# Side-chain swaps in an antibody Fv against a ribonuclease 3 domain

The surface this antibody Fv covers combines strands, short loops and the ends of two helices. It belongs to the double-stranded RNA-binding (DRBM) domain of ribonuclease 3 from Leifsonia xyli subsp. xyli.

Target sequence: DPKTSLQEAAAHHGAGQPVYTVINTGPDHSKTFHATVDVGGLVTASGEGTSKKQAEMAAALSAWTALTN

Starting Fv: VH: QVQLVQSGAEVKKPGSSVKVSCKASGYTSDEYRYSWVRQAPGQGLEYLGYIIPIQDYANYNDKFKGRVTITADKSTSTAYMELSSLRSEDTAVYYCARNDHDGGISTINVWGQGTMVTVSS VL: DVVMTQSPLSLPVTLGQPASISCRSSQSLLLGNGLTLLYWFQQRPGQSPRRLIYKVSNRDSGVPDRFSGSGSGTDFTLKISRVEAEDVGVYYCMQGAHFPLTFGQGTKLEIK

Here is the predicted structure of the unmutated complex.
Amino acid sequence: DPKTSLQEAAAHHGAGQPVYTVINTGPDHSKTFHATVDVGGLVTASGEGTSKKQAEMAAALSAWTALTN
Amino acid sequence: QVQLVQSGAEVKKPGSSVKVSCKASGYTSDEYRYSWVRQAPGQGLEYLGYIIPIQDYANYNDKFKGRVTITADKSTSTAYMELSSLRSEDTAVYYCARNDHDGGISTINVWGQGTMVTVSS
Amino acid sequence: DVVMTQSPLSLPVTLGQPASISCRSSQSLLLGNGLTLLYWFQQRPGQSPRRLIYKVSNRDSGVPDRFSGSGSGTDFTLKISRVEAEDVGVYYCMQGAHFPLTFGQGTKLEIK
């Protein structure tokens, strides 16, 4: 789970919990969700998906990759 | 390129609050972050915290939690730092700085001119 | 908090001679993506800080090539190959890998 993995990596870097912001665009029946995650001002990443959760997981994976290998 | 222009010097009494502004001009984007750093006379640099204006999200160095508030007004490209319950050891030059973005890494680059805040009886 | 330790704190240098400033961190500044988040700032007398070097060894735009950075892990160095009068000021290392961001104590460079 990218969100859980990111939370662990963030703690290792002293950053506390990652903070997600999600917006959506598009017509009501076909929304695209855009998530941004901030990790203690150290790393920011974004992701997209067809749901809030999917967008957040994509953003979390991107941020986790920057912090870890 | 971007310039950060801060509000003028302030003289404050112990126990009061100060609010310093930082206006960005030139090339700007809502995606940038603004950090606040202070420097007591003859001393080094101390990080206070940051704000992400588009997300209206700020986070603070634990040393200053409860006393510092960082806000932003996207419509005027201006960030603010307010420090409350001032003491003489809060006397310092307060800098705003803007972070650049490089592959998801955000770090301090451009600095404002600084705002001297003097706390004395 | 990650402690950044600079050496020396005072650095008198003869004009035209080289200068070297050491910075050590209490924790590794290496991220999993292979980047090392160590930065150098210059503060000339009466001015705000200016970033010189980002991510260990990359010079910012407009920074003379007499400035170079090196290091890895927890040990880093800023070098000035030939000190000029305009280099007078205080130099700070800063780490960007751990929150909160922290700076070294500063190294005051003076022409003797």
């Amino acid at each position: 789970d990218p969100k859980t993995s990111l939370q662990e990596a963030a703690a290792h870097h002293g950053a506390g919990q990652p903070v997600y912001t999600v917006i959506n665009t598009g017509p009501d029946h076909s929304k695209t969700f855009h998530a941004t995650v901030d990790v203690g001002g150290l790393v920011t990443a974004s992701g997209e998906g067809t749901s809030k959760k999917q967008a957040e997981m994509a953003a979390a994976l991107s941020a986790w990759t920057a912090l870890t290998n | 390129q971007v310039q950060l222009v801060q509000s003028g010097a302030e003289v404050k009494k112990p126990g009061s609050s100060v609010k310093v502004s930082c206006k960005a001009s030139g090339y700007t984007s809502d995606e940038y972050r603004y950090s606040w750093v202070r420097q007591a006379p003859g001393q080094g640099l101390e990080y206070l915290g940051y704000i992400i204006p588009i997300q209206d999200y700020a986070n603070y160095n634990d040393k200053f939690k409860g006393r510092v508030t960082i806000t932003a007004d996207k419509s005027t490209s201006t960030a603010y730092m307010e420090l409350s319950s001032l003491r003489s050891e809060d006397t310092a030059v307060y800098y705003c700085a803007r972070n650049d973005h490089d592959g998801g890494i955000s770090t301090i680059n451009v600095w404002g001119q600084g705002t001297m805040v003097t706390v004395s009886s | 908090d990650v402690v950044m330790t600079q050496s020396p704190l005072s650095l008198p240098v003869t004009l035209g001679q080289p200068a070297s400033i050491s910075c050590r961190s209490s924790q590794s500044l290496l991220l999993g993506n292979g980047l090392t988040l160590l930065y150098w700032f210059q503060q000339r007398p009466g001015q705000s800080p200016r970033r010189l070097i980002y991510k260990v060894s990359n010079r910012d735009s407009g920074v003379p090539d007499r400035f170079s950075g090196s290091g890895s892990g927890t040990d880093f160095t800023l070098k000035i190959s030939r000190v000029e009068a305009e280099d007078v000021g205080v130099y700070y290392c800063m780490q960007g890998a751990h929150f909160p961001l922290t700076f070294g104590q500063g190294t005051k460079l003076e022409i003797k």

All structures and binding effects here come from computation, not measurement. Numbering is sequential along each chain and follows no antibody scheme. Each mutant is built on the parent sequence, meaning the best design so far, and compared with it.

## Heavy-chain Arg33→Leu

Heavy-chain Arg33→Leu is predicted to be damaging. This CDR-H1 arginine forms a salt bridge with target Asp38 and rests against target Gly41. Leucine has no charge to offer the aspartate, which may be why the mutant cannot be placed reliably on the target.

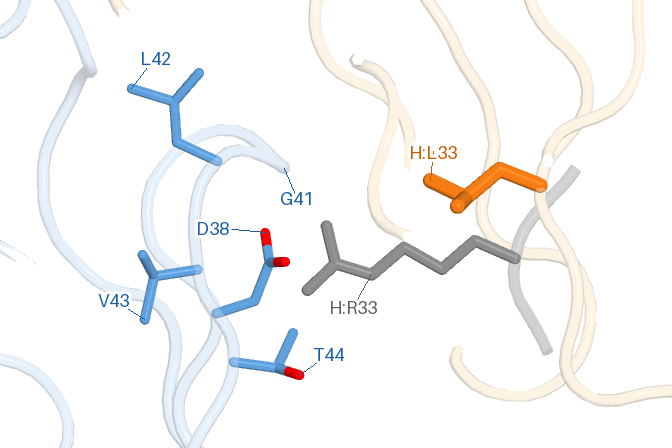
Heavy-chain Arg33→Leu near target Asp38 and Gly41, with the old side chain gray, the new one orange and target residues blue. These views use one predicted model apiece and draw its polar contacts as dashes; a bond that most other predictions lack is treated as absent in the text.

## Light-chain His98→Gln

With light-chain His98→Gln in CDR-L3, the design ranks lower. The histidine lies against target His13, whereas the mutant's binding geometry is uncertain. Glutamine is still polar but has no ring, so the loss of flat packing surface is a plausible cause.

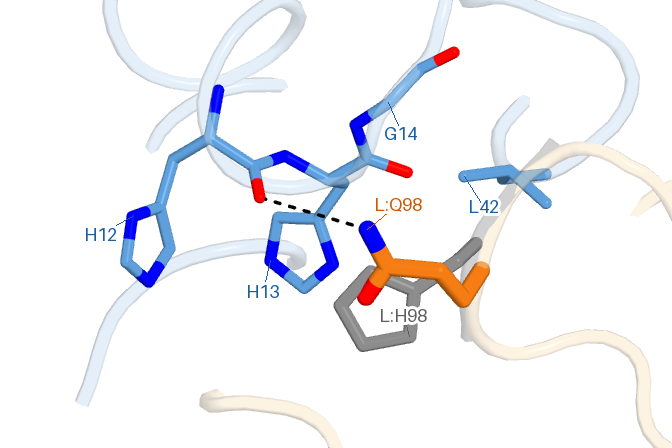
Light-chain His98→Gln beside target His12 and His13.

## Light-chain Asn33→Val

The light-chain Asn33→Val mutant underperforms in silico. The CDR-L1 asparagine touches target Ala66 near a helix end, and valine yields no dependable complex. Although valine might seem a good partner for alanine, its branching or lack of polarity may disturb this loop.

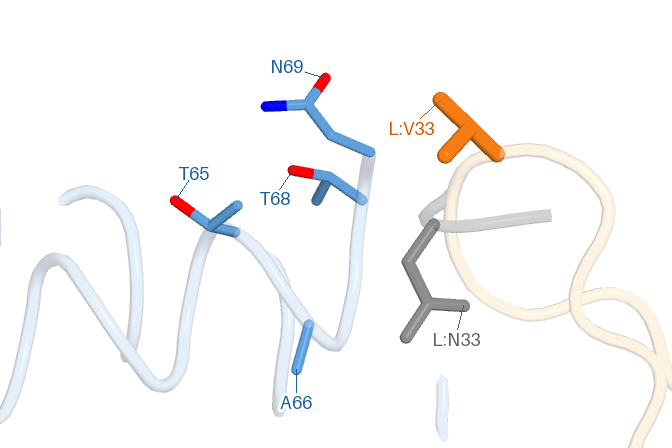
Light-chain Asn33→Val near target Thr65 and Ala66.

## Light-chain Asn33→Val + His98→Gln + Phe99→Asp

Combining light-chain Asn33→Val + His98→Gln + Phe99→Asp gives what is expected to be a weaker binder. The phenylalanine makes a backbone hydrogen bond with target His13 and touches target Ala15, while the mutant's contacts are unresolved. The other two swaps each rank lower alone, so the aspartate's effect cannot be separated.

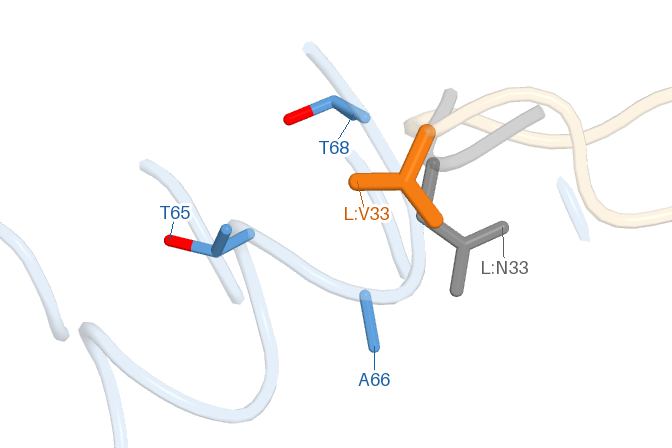
Light-chain Asn33→Val, overlaid on the parent's pose, near target Thr65 and Ala66.

## Light-chain His98→Tyr

Light-chain His98→Tyr is predicted to be advantageous and enters the parent sequence. Where histidine meets only target His13, tyrosine covers target His12 as well. Together with the glutamine result, this suggests that the histidine pair favors a broad aromatic partner. Elsewhere, heavy-chain Gln55 gains contact with target Val19, and heavy-chain Tyr50 loses its hydrogen bond to target Asp38.

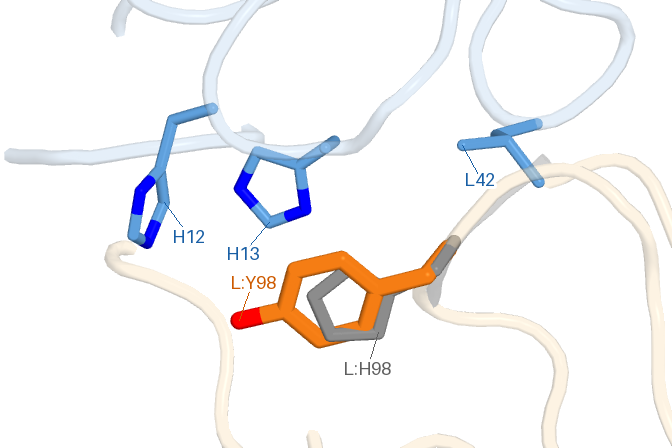
Light-chain His98→Tyr beside target His12 and His13.

## Light-chain Gly32→Glu + Asn33→Ser + Tyr98→Arg

Light-chain Gly32→Glu + Asn33→Ser + Tyr98→Arg ranks far lower. In the parent, the glycine and asparagine make backbone hydrogen bonds with target Leu67 and Ala66, respectively. No convincing arrangement emerges for the mutant. Replacing glycine could strain CDR-L1, and arginine removes the ring facing the target histidines, but neither effect is isolated.

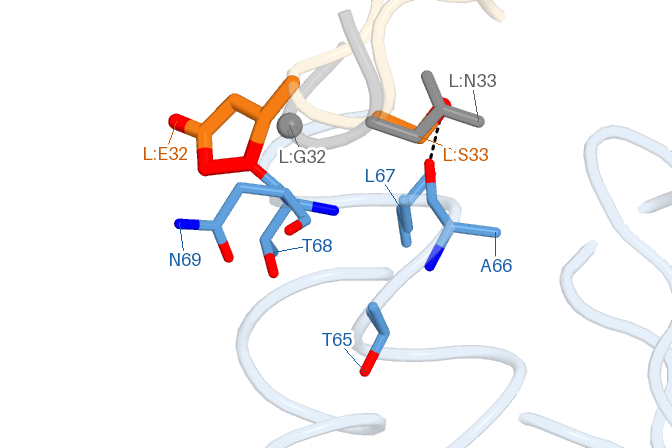
Light-chain Gly32→Glu + Asn33→Ser near target Ala66 and Leu67.

## Light-chain Phe99→Ser

Light-chain Phe99→Ser is predicted to be tolerated, ranking about level, and is not kept. The backbone hydrogen bond with target His13 survives. Serine trades phenylalanine's contact with target Gly14 for target Ala15 and Leu42, and hydrogen-bonds to the backbone of target Gly40.

Changes elsewhere may cancel out. Among them, heavy-chain Tyr50 regains its bond to target Asp38, while light-chain Asn33 and Tyr98 let go of target Ala66 and His12, respectively.

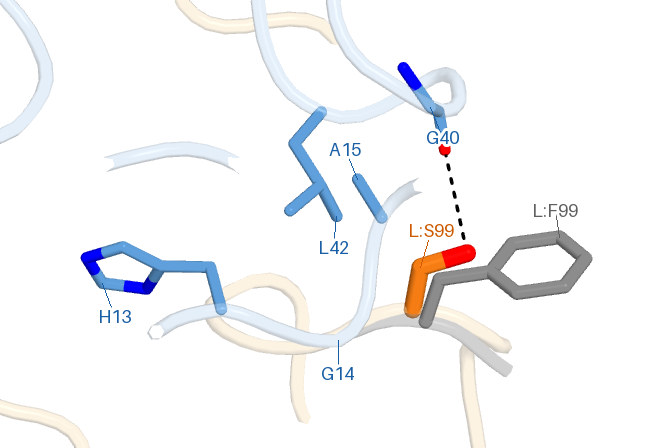
Light-chain Phe99→Ser among target His13, Ala15, Gly40 and Leu42.

## Heavy-chain Tyr57→Met + light-chain Ala97→Trp + Leu101→Val

Heavy-chain Tyr57→Met + light-chain Ala97→Trp + Leu101→Val underperforms badly in silico. Beforehand, the tyrosine leans on target Val19, the alanine backbone bonds to target His13, and the leucine grazes target Leu42. Afterward, the Fv's placement is unclear. Crowding by the much larger tryptophan is one possibility, though any of the swaps could contribute.

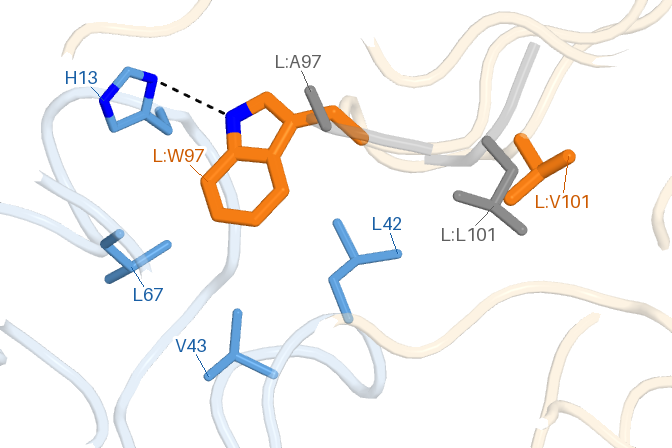
Light-chain Ala97→Trp + Leu101→Val near target His13 and Leu42.

## Heavy-chain Ser106→Val

Heavy-chain Ser106→Val in CDR-H3 ranks about the same, so the parent sequence keeps serine. Both residues make a backbone hydrogen bond with target Leu42. Valine gives up the hydroxyl's bond to the backbone of target Gly41 and instead nestles against target Gly41, Leu42 and Val43, apparently an even trade.

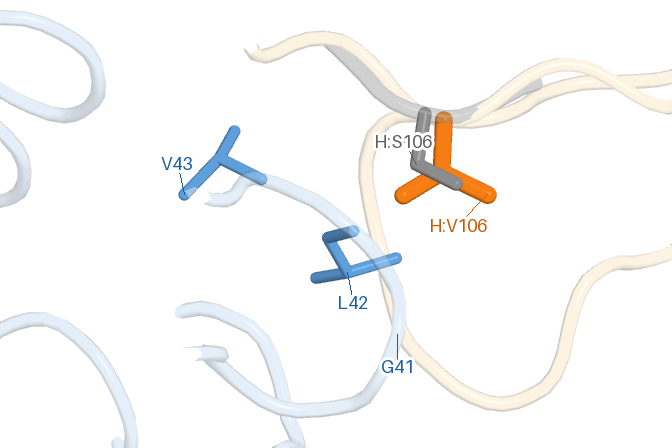
Heavy-chain Ser106→Val beside target Gly41, Leu42 and Val43.

## Heavy-chain Gln55→Leu

Heavy-chain Gln55→Leu is predicted to be severely damaging. This CDR-H2 glutamine touches target Val19 and hydrogen-bonds to target Thr21. Leucine is similar in size but cannot make that bond, and the modelled complex becomes unreliable. The polar amide probably matters on this strand.

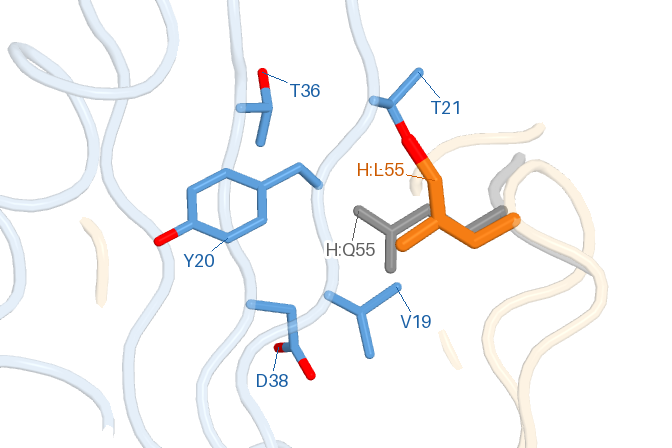
Heavy-chain Gln55→Leu near target Val19 and Thr21.

## Heavy-chain His101→Leu + Gly104→Leu + light-chain Leu101→Arg

Heavy-chain His101→Leu + Gly104→Leu + light-chain Leu101→Arg ranks far higher, and all three swaps join the parent sequence. Heavy-chain Leu104 keeps glycine's backbone hydrogen bond with target Thr44 and adds packing against target Thr44 and Ala45, whose methyl groups suit an aliphatic partner. Heavy-chain Leu101 just brushes target Thr44, where histidine has no consistent contact.

Light-chain Arg101 replaces a glancing touch on target Leu42 with a hydrogen bond to the backbone of target Gly41. Heavy-chain Ser106 also gains packing against target Leu42. This mutant alone cannot apportion the credit.

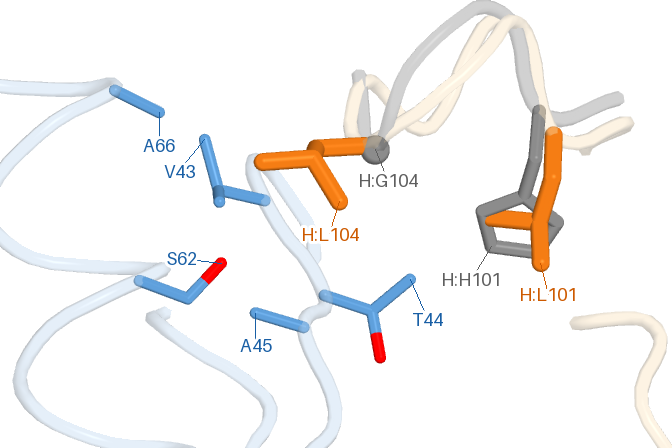
Heavy-chain Gly104→Leu + His101→Leu near target Thr44 and Ala45.

## Heavy-chain Tyr50→Asn + Tyr57→Leu + Leu104→Tyr

A much weaker binder is expected from heavy-chain Tyr50→Asn + Tyr57→Leu + Leu104→Tyr. The parent's heavy-chain Tyr50 covers target Gly40 and Gly41 and bonds to the latter's backbone, while heavy-chain Tyr57 meets target Val19. The mutant has no well-defined fit. Losing both CDR-H2 rings could be responsible, as could the added bulk in CDR-H3.

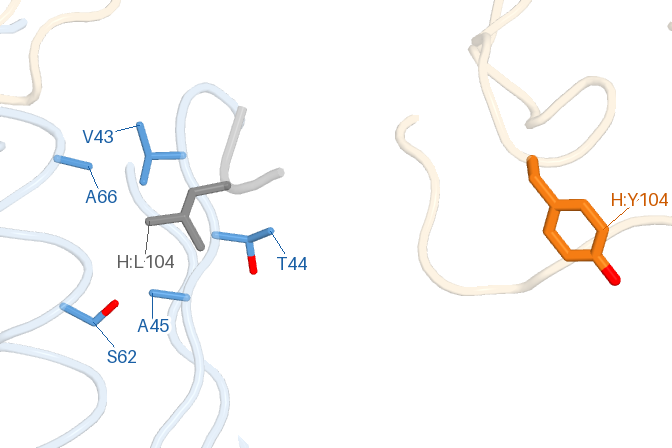
Heavy-chain Leu104→Tyr, overlaid on the parent's pose, near target Thr44 and Ala45.

## Heavy-chain Leu104→Gly

The reversion heavy-chain Leu104→Gly ranks far lower, so leucine stays. Glycine retains the backbone hydrogen bond with target Thr44 but loses the packing against target Thr44 and Ala45. This isolates the leucine side chain as a major contributor in this background, most likely through the strand surface it covers.

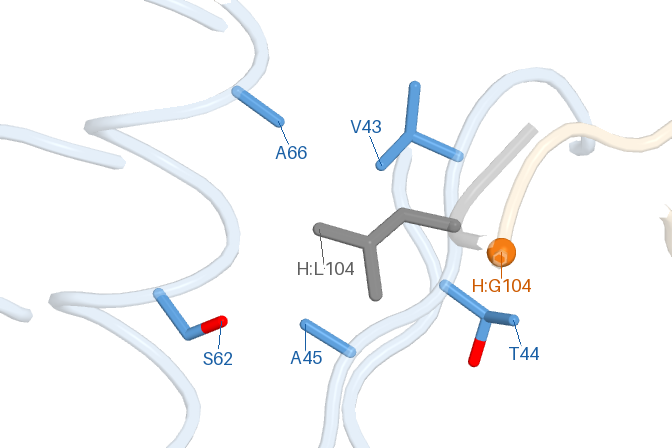
Heavy-chain Leu104→Gly beside target Thr44 and Ala45.

## Heavy-chain Gln55→Phe + light-chain Asn33→Glu + Tyr98→Gln

Heavy-chain Gln55→Phe + light-chain Asn33→Glu + Tyr98→Gln is predicted to be highly damaging. It removes the amide that bonds to target Thr21, puts a charge near target Ala66, and takes the ring away from target His12 and His13. The new contacts cannot be assigned with confidence. Each position is sensitive to a single swap, so the cost may be shared.

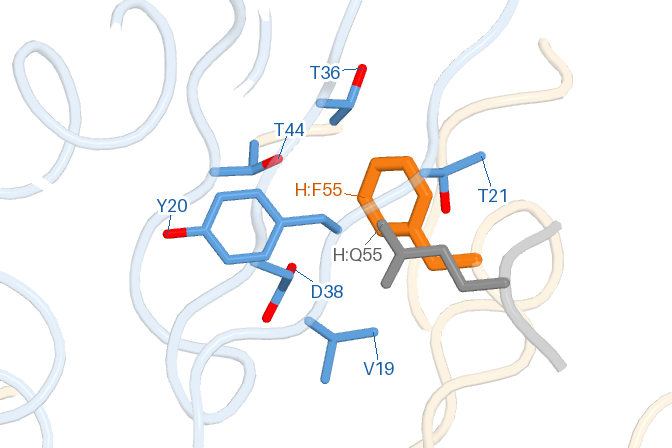
Heavy-chain Gln55→Phe, overlaid on the parent's pose, near target Val19 and Thr21.

## Heavy-chain Ser106→Val on the current parent sequence

This time, heavy-chain Ser106→Val outperforms the parent in silico and is kept. Valine again sacrifices the hydrogen bond to target Gly41 and preserves the backbone bond with target Leu42. Its packing now runs from target Gly41 through Thr44, which it does not reach in the earlier background. The three swaps adopted in between may seat CDR-H3 so that valine fits more fully.

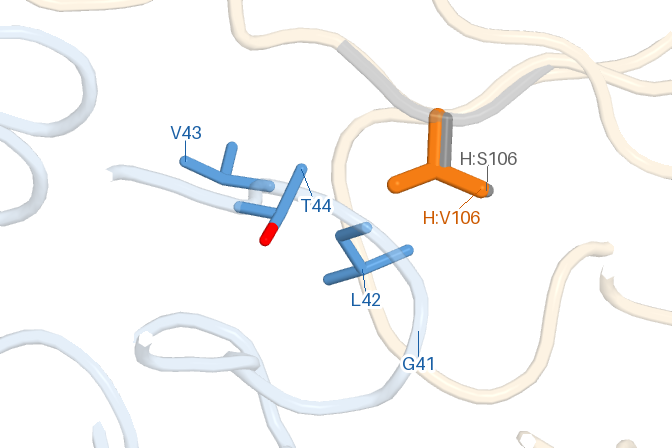
Heavy-chain Ser106→Val alongside target Gly41, Leu42, Val43 and Thr44.

## What this target wants from a binder

The best design carries heavy-chain His101→Leu + Gly104→Leu + Ser106→Val and light-chain His98→Tyr + Leu101→Arg. It ranks far higher than the starting Fv, and its interface is confidently predicted.

Best design: VH: QVQLVQSGAEVKKPGSSVKVSCKASGYTSDEYRYSWVRQAPGQGLEYLGYIIPIQDYANYNDKFKGRVTITADKSTSTAYMELSSLRSEDTAVYYCARNDLDGLIVTINVWGQGTMVTVSS VL: DVVMTQSPLSLPVTLGQPASISCRSSQSLLLGNGLTLLYWFQQRPGQSPRRLIYKVSNRDSGVPDRFSGSGSGTDFTLKISRVEAEDVGVYYCMQGAYFPRTFGQGTKLEIK

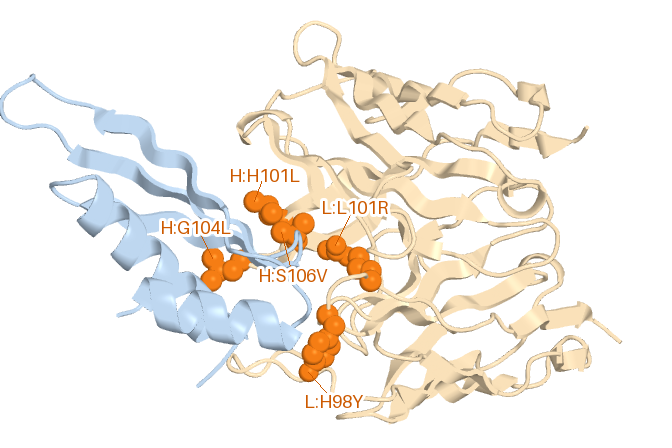
The whole final complex, with the target pale blue, the binder pale orange and side chains that differ from the start as orange spheres.

The predictions favor aliphatic CDR-H3 side chains along target Gly41 to Ala45. Heavy-chain Leu104 and Val106 add packing to existing backbone hydrogen bonds, although valine helps only in the later background. Heavy-chain Leu101 and light-chain Arg101 contact the same stretch, but their separate contributions are untested.

Around that core, the predictions favor an aromatic ring at light-chain position 98, with tyrosine the best of those tried against target His12 and His13. They also favor keeping the polar partners: heavy-chain Arg33 for target Asp38, heavy-chain Gln55 for target Thr21, and light-chain Asn33 for target Ala66. Light-chain position 99 accepts either phenylalanine or serine.

The swaps to avoid, on these predictions, are hydrophobic replacements of those polar residues and loss of the ring at light-chain position 98. Heavy-chain Tyr50 and Tyr57 and the small light-chain Gly32 and Ala97 also look safer left alone, though that evidence comes only from combined swaps.